A tyrosine on an exposed helix lay in the midst of the modelled binding site on YfnB, a putative HAD-hydrolase from Bacilli. The binder was a nanobody whose CDR2 loop rested against that helix, while CDR3 ran alongside a nearby stretch of target backbone.

Target sequence: MKRYRTLLFDVDDTILDFQAAEALALRLLFEDQNIPLTNDMKAQYKTINQGLWRAFEEGKMTRDEVVNTRFSALLKEYGYEADGALLEQKYRRFLEEGHQLIDGAFDLISNLQQQFDLYIVTNGVSHTQYKRLRDSGLFPFFKDIFVSEDTGFQKPMKEYFNYVFERIPQFSAEHTLIIGDSLTADIKGGQLAGLDTCWMNPDMKPNVPEIIPTYEIRKLEELYHILNIENTVSC

Starting nanobody: QLQLVESGGGLVQAGGSMRLSCAASGSIFNKLRGWHRQAPGKQRELVAAIWYDFPYYDDSVKGRFTISRDNTKNTVYLQMNSLKVEDTAVYYCARQKGGSGDADYWGQGTQVTVSS

Predicted complex (target, then binder):
Amino acid sequence: MKRYRTLLFDVDDTILDFQAAEALALRLLFEDQNIPLTNDMKAQYKTINQGLWRAFEEGKMTRDEVVNTRFSALLKEYGYEADGALLEQKYRRFLEEGHQLIDGAFDLISNLQQQFDLYIVTNGVSHTQYKRLRDSGLFPFFKDIFVSEDTGFQKPMKEYFNYVFERIPQFSAEHTLIIGDSLTADIKGGQLAGLDTCWMNPDMKPNVPEIIPTYEIRKLEELYHILNIENTVSC
Amino acid sequence: QLQLVESGGGLVQAGGSMRLSCAASGSIFNKLRGWHRQAPGKQRELVAAIWYDFPYYDDSVKGRFTISRDNTKNTVYLQMNSLKVEDTAVYYCARQKGGSGDADYWGQGTQVTVSS
Repeated sequence: MKRYRTLLFDVDDTILDFQAAEALALRLLFEDQNIPLTNDMKAQYKTINQGLWRAFEEGKMTRDEVVNTRFSALLKEYGYEADGALLEQKYRRFLEEGHQLIDGAFDLISNLQQQFDLYIVTNGVSHTQYKRLRDSGLFPFFKDIFVSEDTGFQKPMKEYFNYVFERIPQFSAEHTLIIGDSLTADIKGGQLAGLDTCWMNPDMKPNVPEIIPTYEIRKLEELYHILNIENTVSC
Repeated sequence: QLQLVESGGGLVQAGGSMRLSCAASGSIFNKLRGWHRQAPGKQRELVAAIWYDFPYYDDSVKGRFTISRDNTKNTVYLQMNSLKVEDTAVYYCARQKGGSGDADYWGQGTQVTVSS
């Protein structure tokens, strides 16, 4: 009767507020280093970090290269010599304390787990993602948690999704929906893997011609209509 | 081949304490480990889990049970304090998949009986 039985959720900027966690972690890192964090540096960090993670998604860089390069590359532009790996270690300690939820995420996930099998699909560092999921209160709702670091592959790679599907009991692509904020990782990856896709797009970013999501939402509550269920959240 | 062996169960009076151990025969680094229990006539339920140094507890045992690990012994522990009769169950350790109760390796179980 239900169209979907299995829901694959991205973490960052889908159910956890990564932008909030990142902003705080950057501020704390630069305070720790006694370096003023200017708006120009914040903008440049976002450019560098996004570019490096895009290269990771395309298989051109490893995860370790991304995370150990971004701070040294940034700071070199501003005349600082820095140990990128040491800065990453410190930044990660600050980042993993960030577990702010996207509005409505807890109520949605706690309601959905009653009717759907919920799984996490995320690129990133396993230690960080598990800690943030635990601290946010979302951990007990998911049947399995697929962090790219633990699989040896990443979104949007076919191999990553094959790893995931092999570990979902009685997997059925036609009854599975992936929900995420990244066109290039979640939506492209889901389409290539034969899944219906739901693009979480609160900022109304334009799509691209080759990556057309099945659904587009701006708020998580819109999933109730897509899944054809009632909002039964209790206080 | 991974094997999980529980020990430390037995009979204890209500209000008492007991420590369970789960030794793994093989490498099981950086994996989610869980303790489950199954009372007579009930389904198996997750009681506690640990990943690295991050414990998780079911609400029914928070503040009474503590999960911990010793990586040098490849062992996970469940310290159970302020035990209640309703804690009576067979306790299983597991290599946990996620937070909602599934595991891909199970121990044989150890009986814990809490008498009034």

All structures were predicted, and every outcome came from comparing computed interfaces, not from measurement. Numbering is sequential along each chain.

The first variant carried p.Phe54Leu in CDR2, where phenylalanine had leaned on the target's His127, Lys131 and Arg134. The modelled interaction got much stronger, and this design became the incumbent. Leucine traded the contact with Arg134 for one with Tyr130, the helix's tyrosine, while the binder's Trp51 gained a hydrogen bond to target Ser126 and a contact with Asp150. A smaller hydrophobic side chain probably let the loop settle better against the helix.

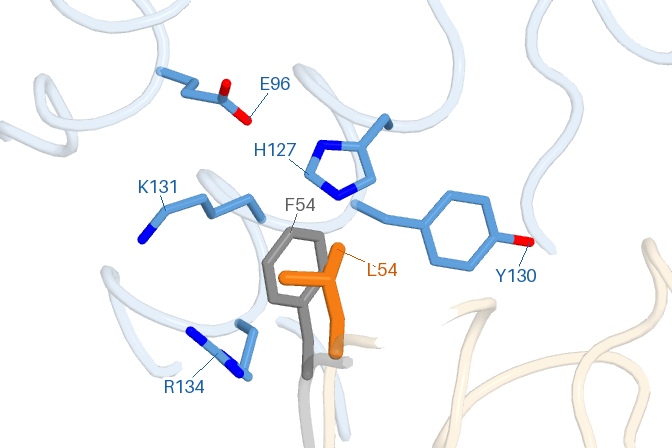
The p.Phe54Leu swap, with the old side chain gray, the new one orange, and target residues including His127, Tyr130, Lys131 and Arg134 blue. Here and below, any dashes link polar atoms that lie close in one sampled model; only those that persist from model to model count as bonds in the text.

Next, p.Asp53Asn was paired with p.Lys97Val. Asp53 in CDR2 had hydrogen-bonded to target His127, and Lys97 in CDR3 had rested against target Asp144. The variant was far inferior by the score. It could not be placed reliably on the target; each swap removed a charge beside a potentially complementary partner, so either might have been responsible.

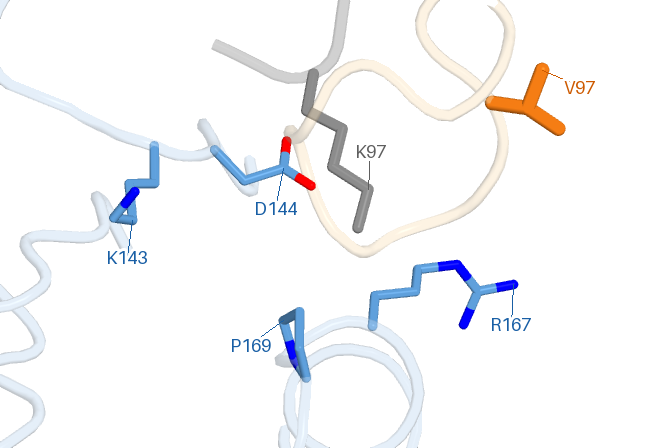
The p.Lys97Val swap, overlaid on the incumbent's pose, near target Lys143, Asp144 and Arg167.

With p.Ser100Arg, CDR3 exchanged a serine whose backbone paired with target Pro140 and Phe142 and whose hydroxyl bonded to the backbone of Phe142 and Lys143. This variant was predicted to bind much more weakly. Arginine reached target Gln113 and Phe141, but the hydroxyl's bonds and the Pro140 pairing vanished, as did the bond from binder Trp51 to target Ser126. In this setting, the added reach apparently did not repay those losses.

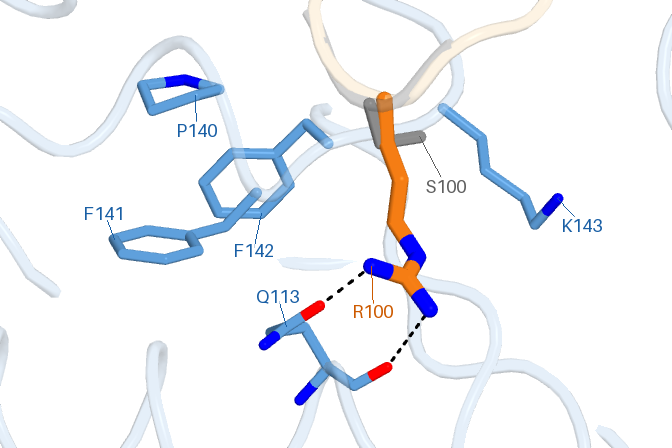
The p.Ser100Arg swap beside target Gln113 and the stretch from Pro140 to Lys143.

The swap p.Gly98Glu altered a CDR3 glycine that shared a backbone hydrogen bond with target Lys143. The modelled interaction weakened sharply, and no dependable pose emerged. Glycine fits tight spaces and adopts backbone angles that other residues resist, and either property may have mattered here.

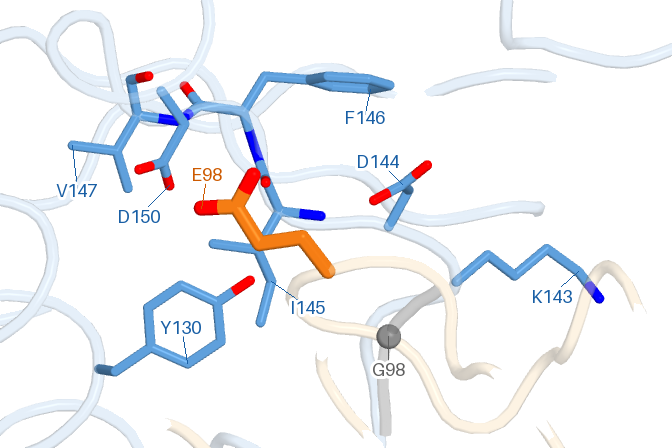
The p.Gly98Glu swap, overlaid on the incumbent's pose, among target Tyr130, Lys143, Asp144 and Ile145.

Back in CDR2, p.Leu54Lys replaced the leucine lying against target His127, Tyr130 and Lys131. Predicted binding was far weaker. With the complex left uncertain, a plausible explanation was that a positive charge suited neither this largely nonpolar contact nor the neighbouring Lys131.

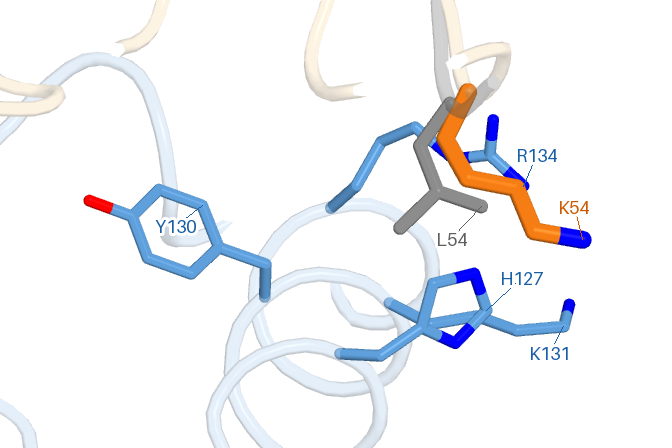
The p.Leu54Lys swap, overlaid on the incumbent's pose, facing target His127, Tyr130, Lys131 and Arg134.

Another CDR2 variant, p.Tyr56Ile, changed a ring that spanned target Arg134, Phe139 and Pro140. By the score, it was markedly inferior. Isoleucine still touched Arg134 and Phe139 but missed Pro140, and a new contact between binder Leu54 and target Arg134 did not compensate. The broad ring seemed better able to cover this patch.

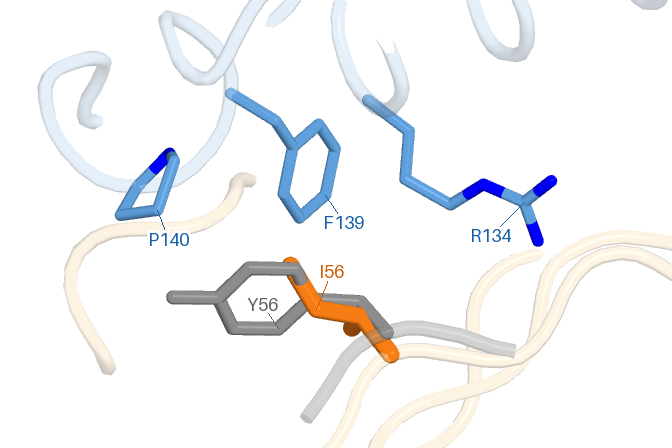
The p.Tyr56Ile swap with target Arg134, Phe139 and Pro140.

Then p.Ser100Leu replaced the serine bonded to the target backbone at Pro140, Phe142 and Lys143. The modelled interaction became much weaker. Leucine lay against target Phe139 and Pro140 without those hydrogen bonds, and the binder's Leu32, Lys97 and Gly98 lost their respective contacts with Phe139, Asp144 and Lys143. The nonpolar side chain may have drawn CDR3 out of alignment.

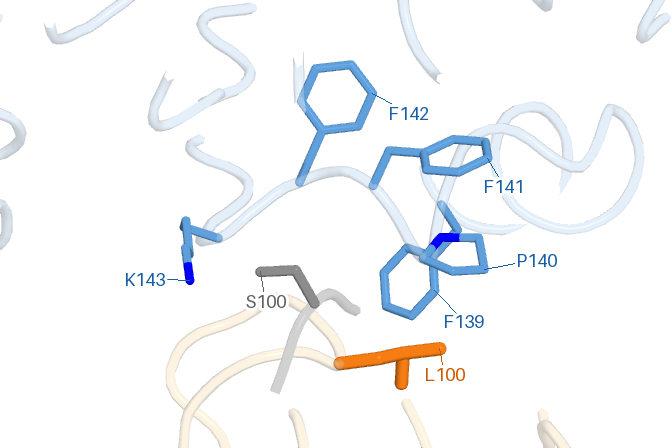
The p.Ser100Leu swap alongside target residues Phe139 to Lys143.

In p.Gly98Pro, proline took the place of the glycine paired with the backbone of target Lys143. The result was greatly inferior by the score, with no trustworthy binding geometry. Proline restricts the backbone and lacks an amide hydrogen, but the similar result with glutamate suggested a broader need for glycine's size or flexibility.

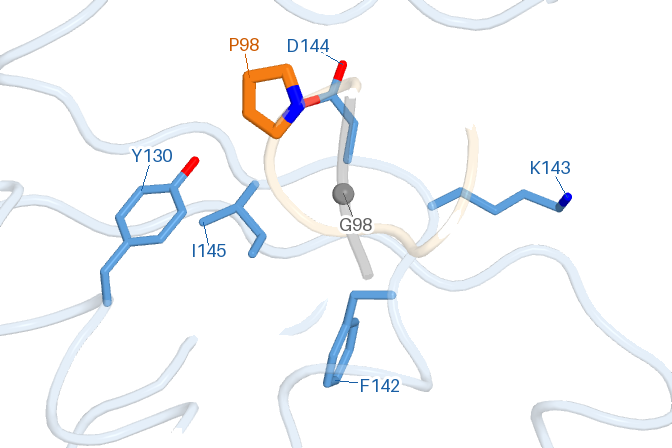
The p.Gly98Pro swap, overlaid on the incumbent's pose, near target Tyr130 and Phe142 to Ile145.

The adjacent glycine, whose backbone bonded to that of target Phe142, was changed by p.Gly99Val. Much weaker binding was predicted. The nanobody found no convincing placement, perhaps because a branched side chain obstructed the close approach that backbone pairing requires.

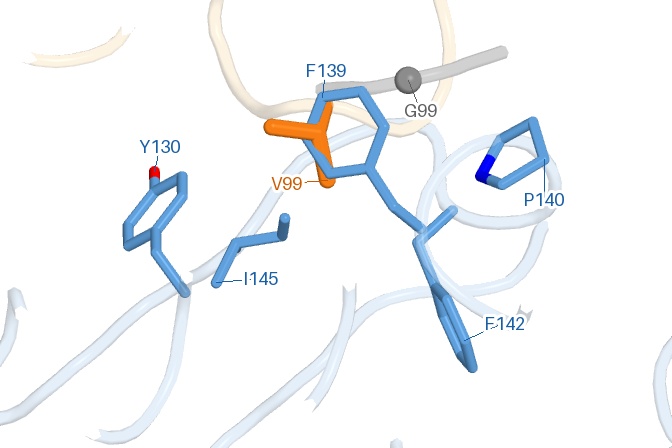
The p.Gly99Val swap, overlaid on the incumbent's pose, amid target Tyr130, Phe139, Pro140 and Phe142.

A further variant combined p.Pro55Trp with p.Lys97Tyr. The backbone of Pro55 in CDR2 had hydrogen-bonded to target Arg134, and Lys97 had touched target Asp144. This pair proved far inferior by the score. Both contacts survived and others appeared, including a backbone bond from Tyr97 to target Tyr130. However, binder Trp51 lost Ser126 and Asp150, and Gly98 lost its pairing with Lys143. These losses may have outweighed the gains, though neither swap could be blamed individually.

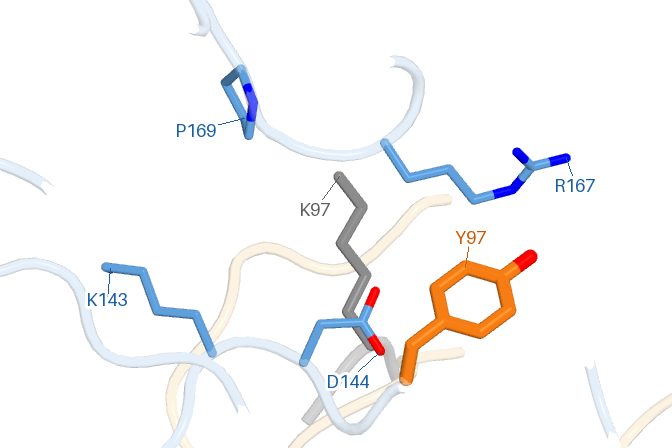
The p.Lys97Tyr swap with target Lys143, Asp144, Arg167 and Pro169.

The swap p.Trp51Ile replaced the CDR2 tryptophan that bonded to target Ser126 and touched Tyr130 and Asp150. The variant was predicted to bind more tightly and became the incumbent, retaining Leu54. Isoleucine sat against target Tyr130 and Phe139, and binder Tyr52 took over the bond to Ser126. Binder Lys31 also gained a contact with Tyr130, while Leu54 lost its own. Removing bulk probably gave neighbouring residues room to engage.

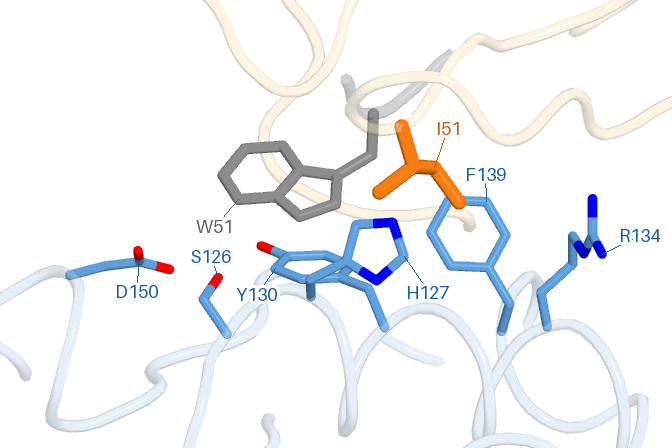
The p.Trp51Ile swap among target Ser126, Tyr130, Phe139 and Asp150.

On that background came p.Ile51Leu with p.Asp53Asn, changing the isoleucine against target Tyr130 and Phe139 and the aspartate bonded to His127. The modelled interaction got far weaker, and the pose was unresolved. Both variants containing Asn53 had now fared poorly, hinting that the carboxylate mattered, but that swap was never tested alone.

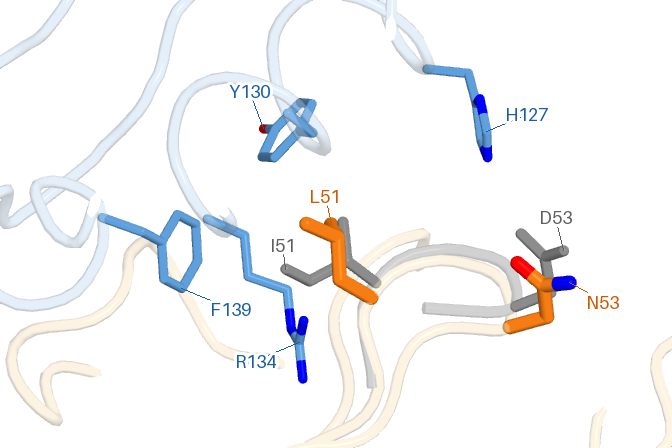
The p.Ile51Leu and p.Asp53Asn swaps with target His127, Tyr130, Arg134 and Phe139.

The next variant joined p.Phe29Tyr to p.Ser100Arg. Phe29 in CDR1 had made no consistent target contact, whereas Ser100 bonded to the backbone of Pro140 and Phe142 and touched Lys143. Superior by the score, this design became the incumbent with both swaps. Tyr29 also lacked a lasting contact. Arg100 bonded to the backbone of target Gln113 and lay along Phe141 and Lys143, this time preserving the Pro140 pairing. Binder Leu54 regained Tyr130, while Lys31 lost that contact and a salt bridge to target Asp150. Arginine's effect seemed to depend on context, but the contacts could not establish whether Ile51, Tyr29 or both made the difference.

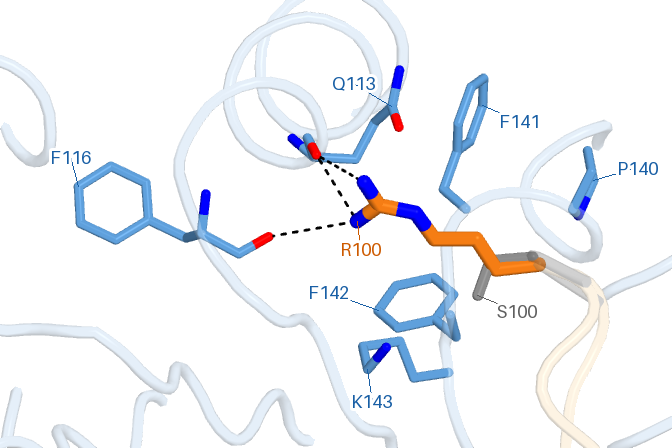
The p.Ser100Arg swap near target Gln113, Phe116 and Pro140 to Lys143.

With p.Lys97Gly, CDR3 shed the side chain resting on target Asp144. Predicted binding weakened greatly. Glycine only grazed Asp144, and the backbone bonds shifted: binder Gly98 and Gly99 released Lys143 and Phe142, Gly98 bonded to Asp144, and Gly101 paired with Lys143. Arg100 also lost its bond to target Gln113. Lysine had probably helped hold the loop in register.

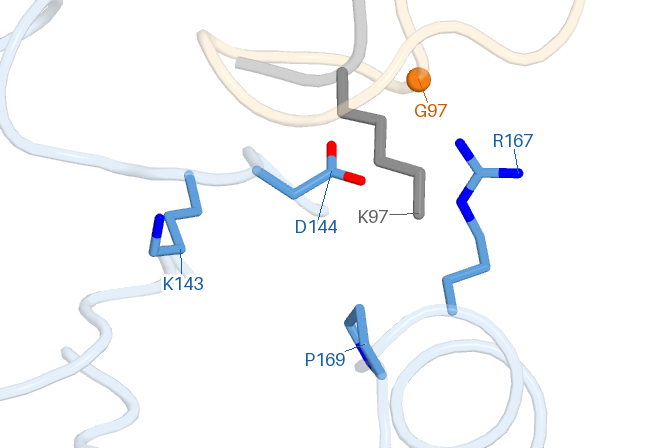
The p.Lys97Gly swap beside target Lys143, Asp144, Arg167 and Pro169.

The best design overall carried p.Phe29Tyr, p.Trp51Ile, p.Phe54Leu and p.Ser100Arg. It had a confidently modelled interface and was predicted to bind far more tightly than the start.

Final nanobody: QLQLVESGGGLVQAGGSMRLSCAASGSIYNKLRGWHRQAPGKQRELVAAIIYDLPYYDDSVKGRFTISRDNTKNTVYLQMNSLKVEDTAVYYCARQKGGRGDADYWGQGTQVTVSS

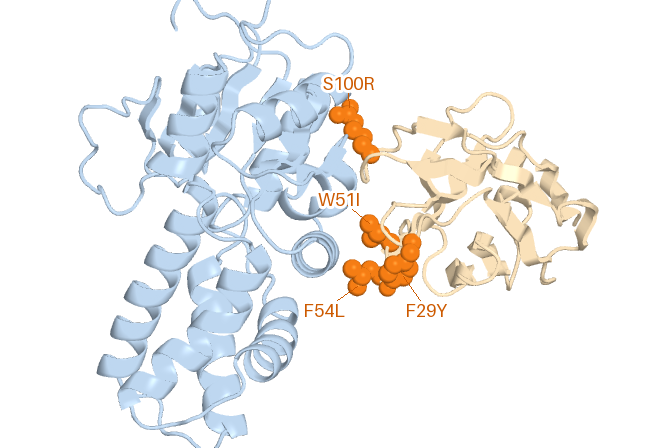
The final complex, with the target pale blue, the binder pale orange and side chains differing from the start as orange spheres.

Against the target helix around Tyr130, the predictions favored medium-sized aliphatic residues at binder positions 51 and 54 over large aromatics, and disfavored lysine at 54. Around them, Tyr52, Asp53 and the backbone of Pro55 supplied hydrogen bonds to target Ser126, His127 and Arg134, while position 56 did better with a ring covering Phe139 and Pro140.

Along the target backbone from Pro140 to Asp144, they favored a CDR3 kept in register, with lysine at 97 and glycines at 98 and 99. Position 100 suited a hydrogen-bonding side chain: serine, or arginine in the company of Ile51 and Tyr29. The changes to avoid were bulk at those glycines, leucine at 100, loss of Lys97 and, less certainly, loss of the charge at 53. New contacts did not rescue predicted binding when the backbone pairing was disturbed.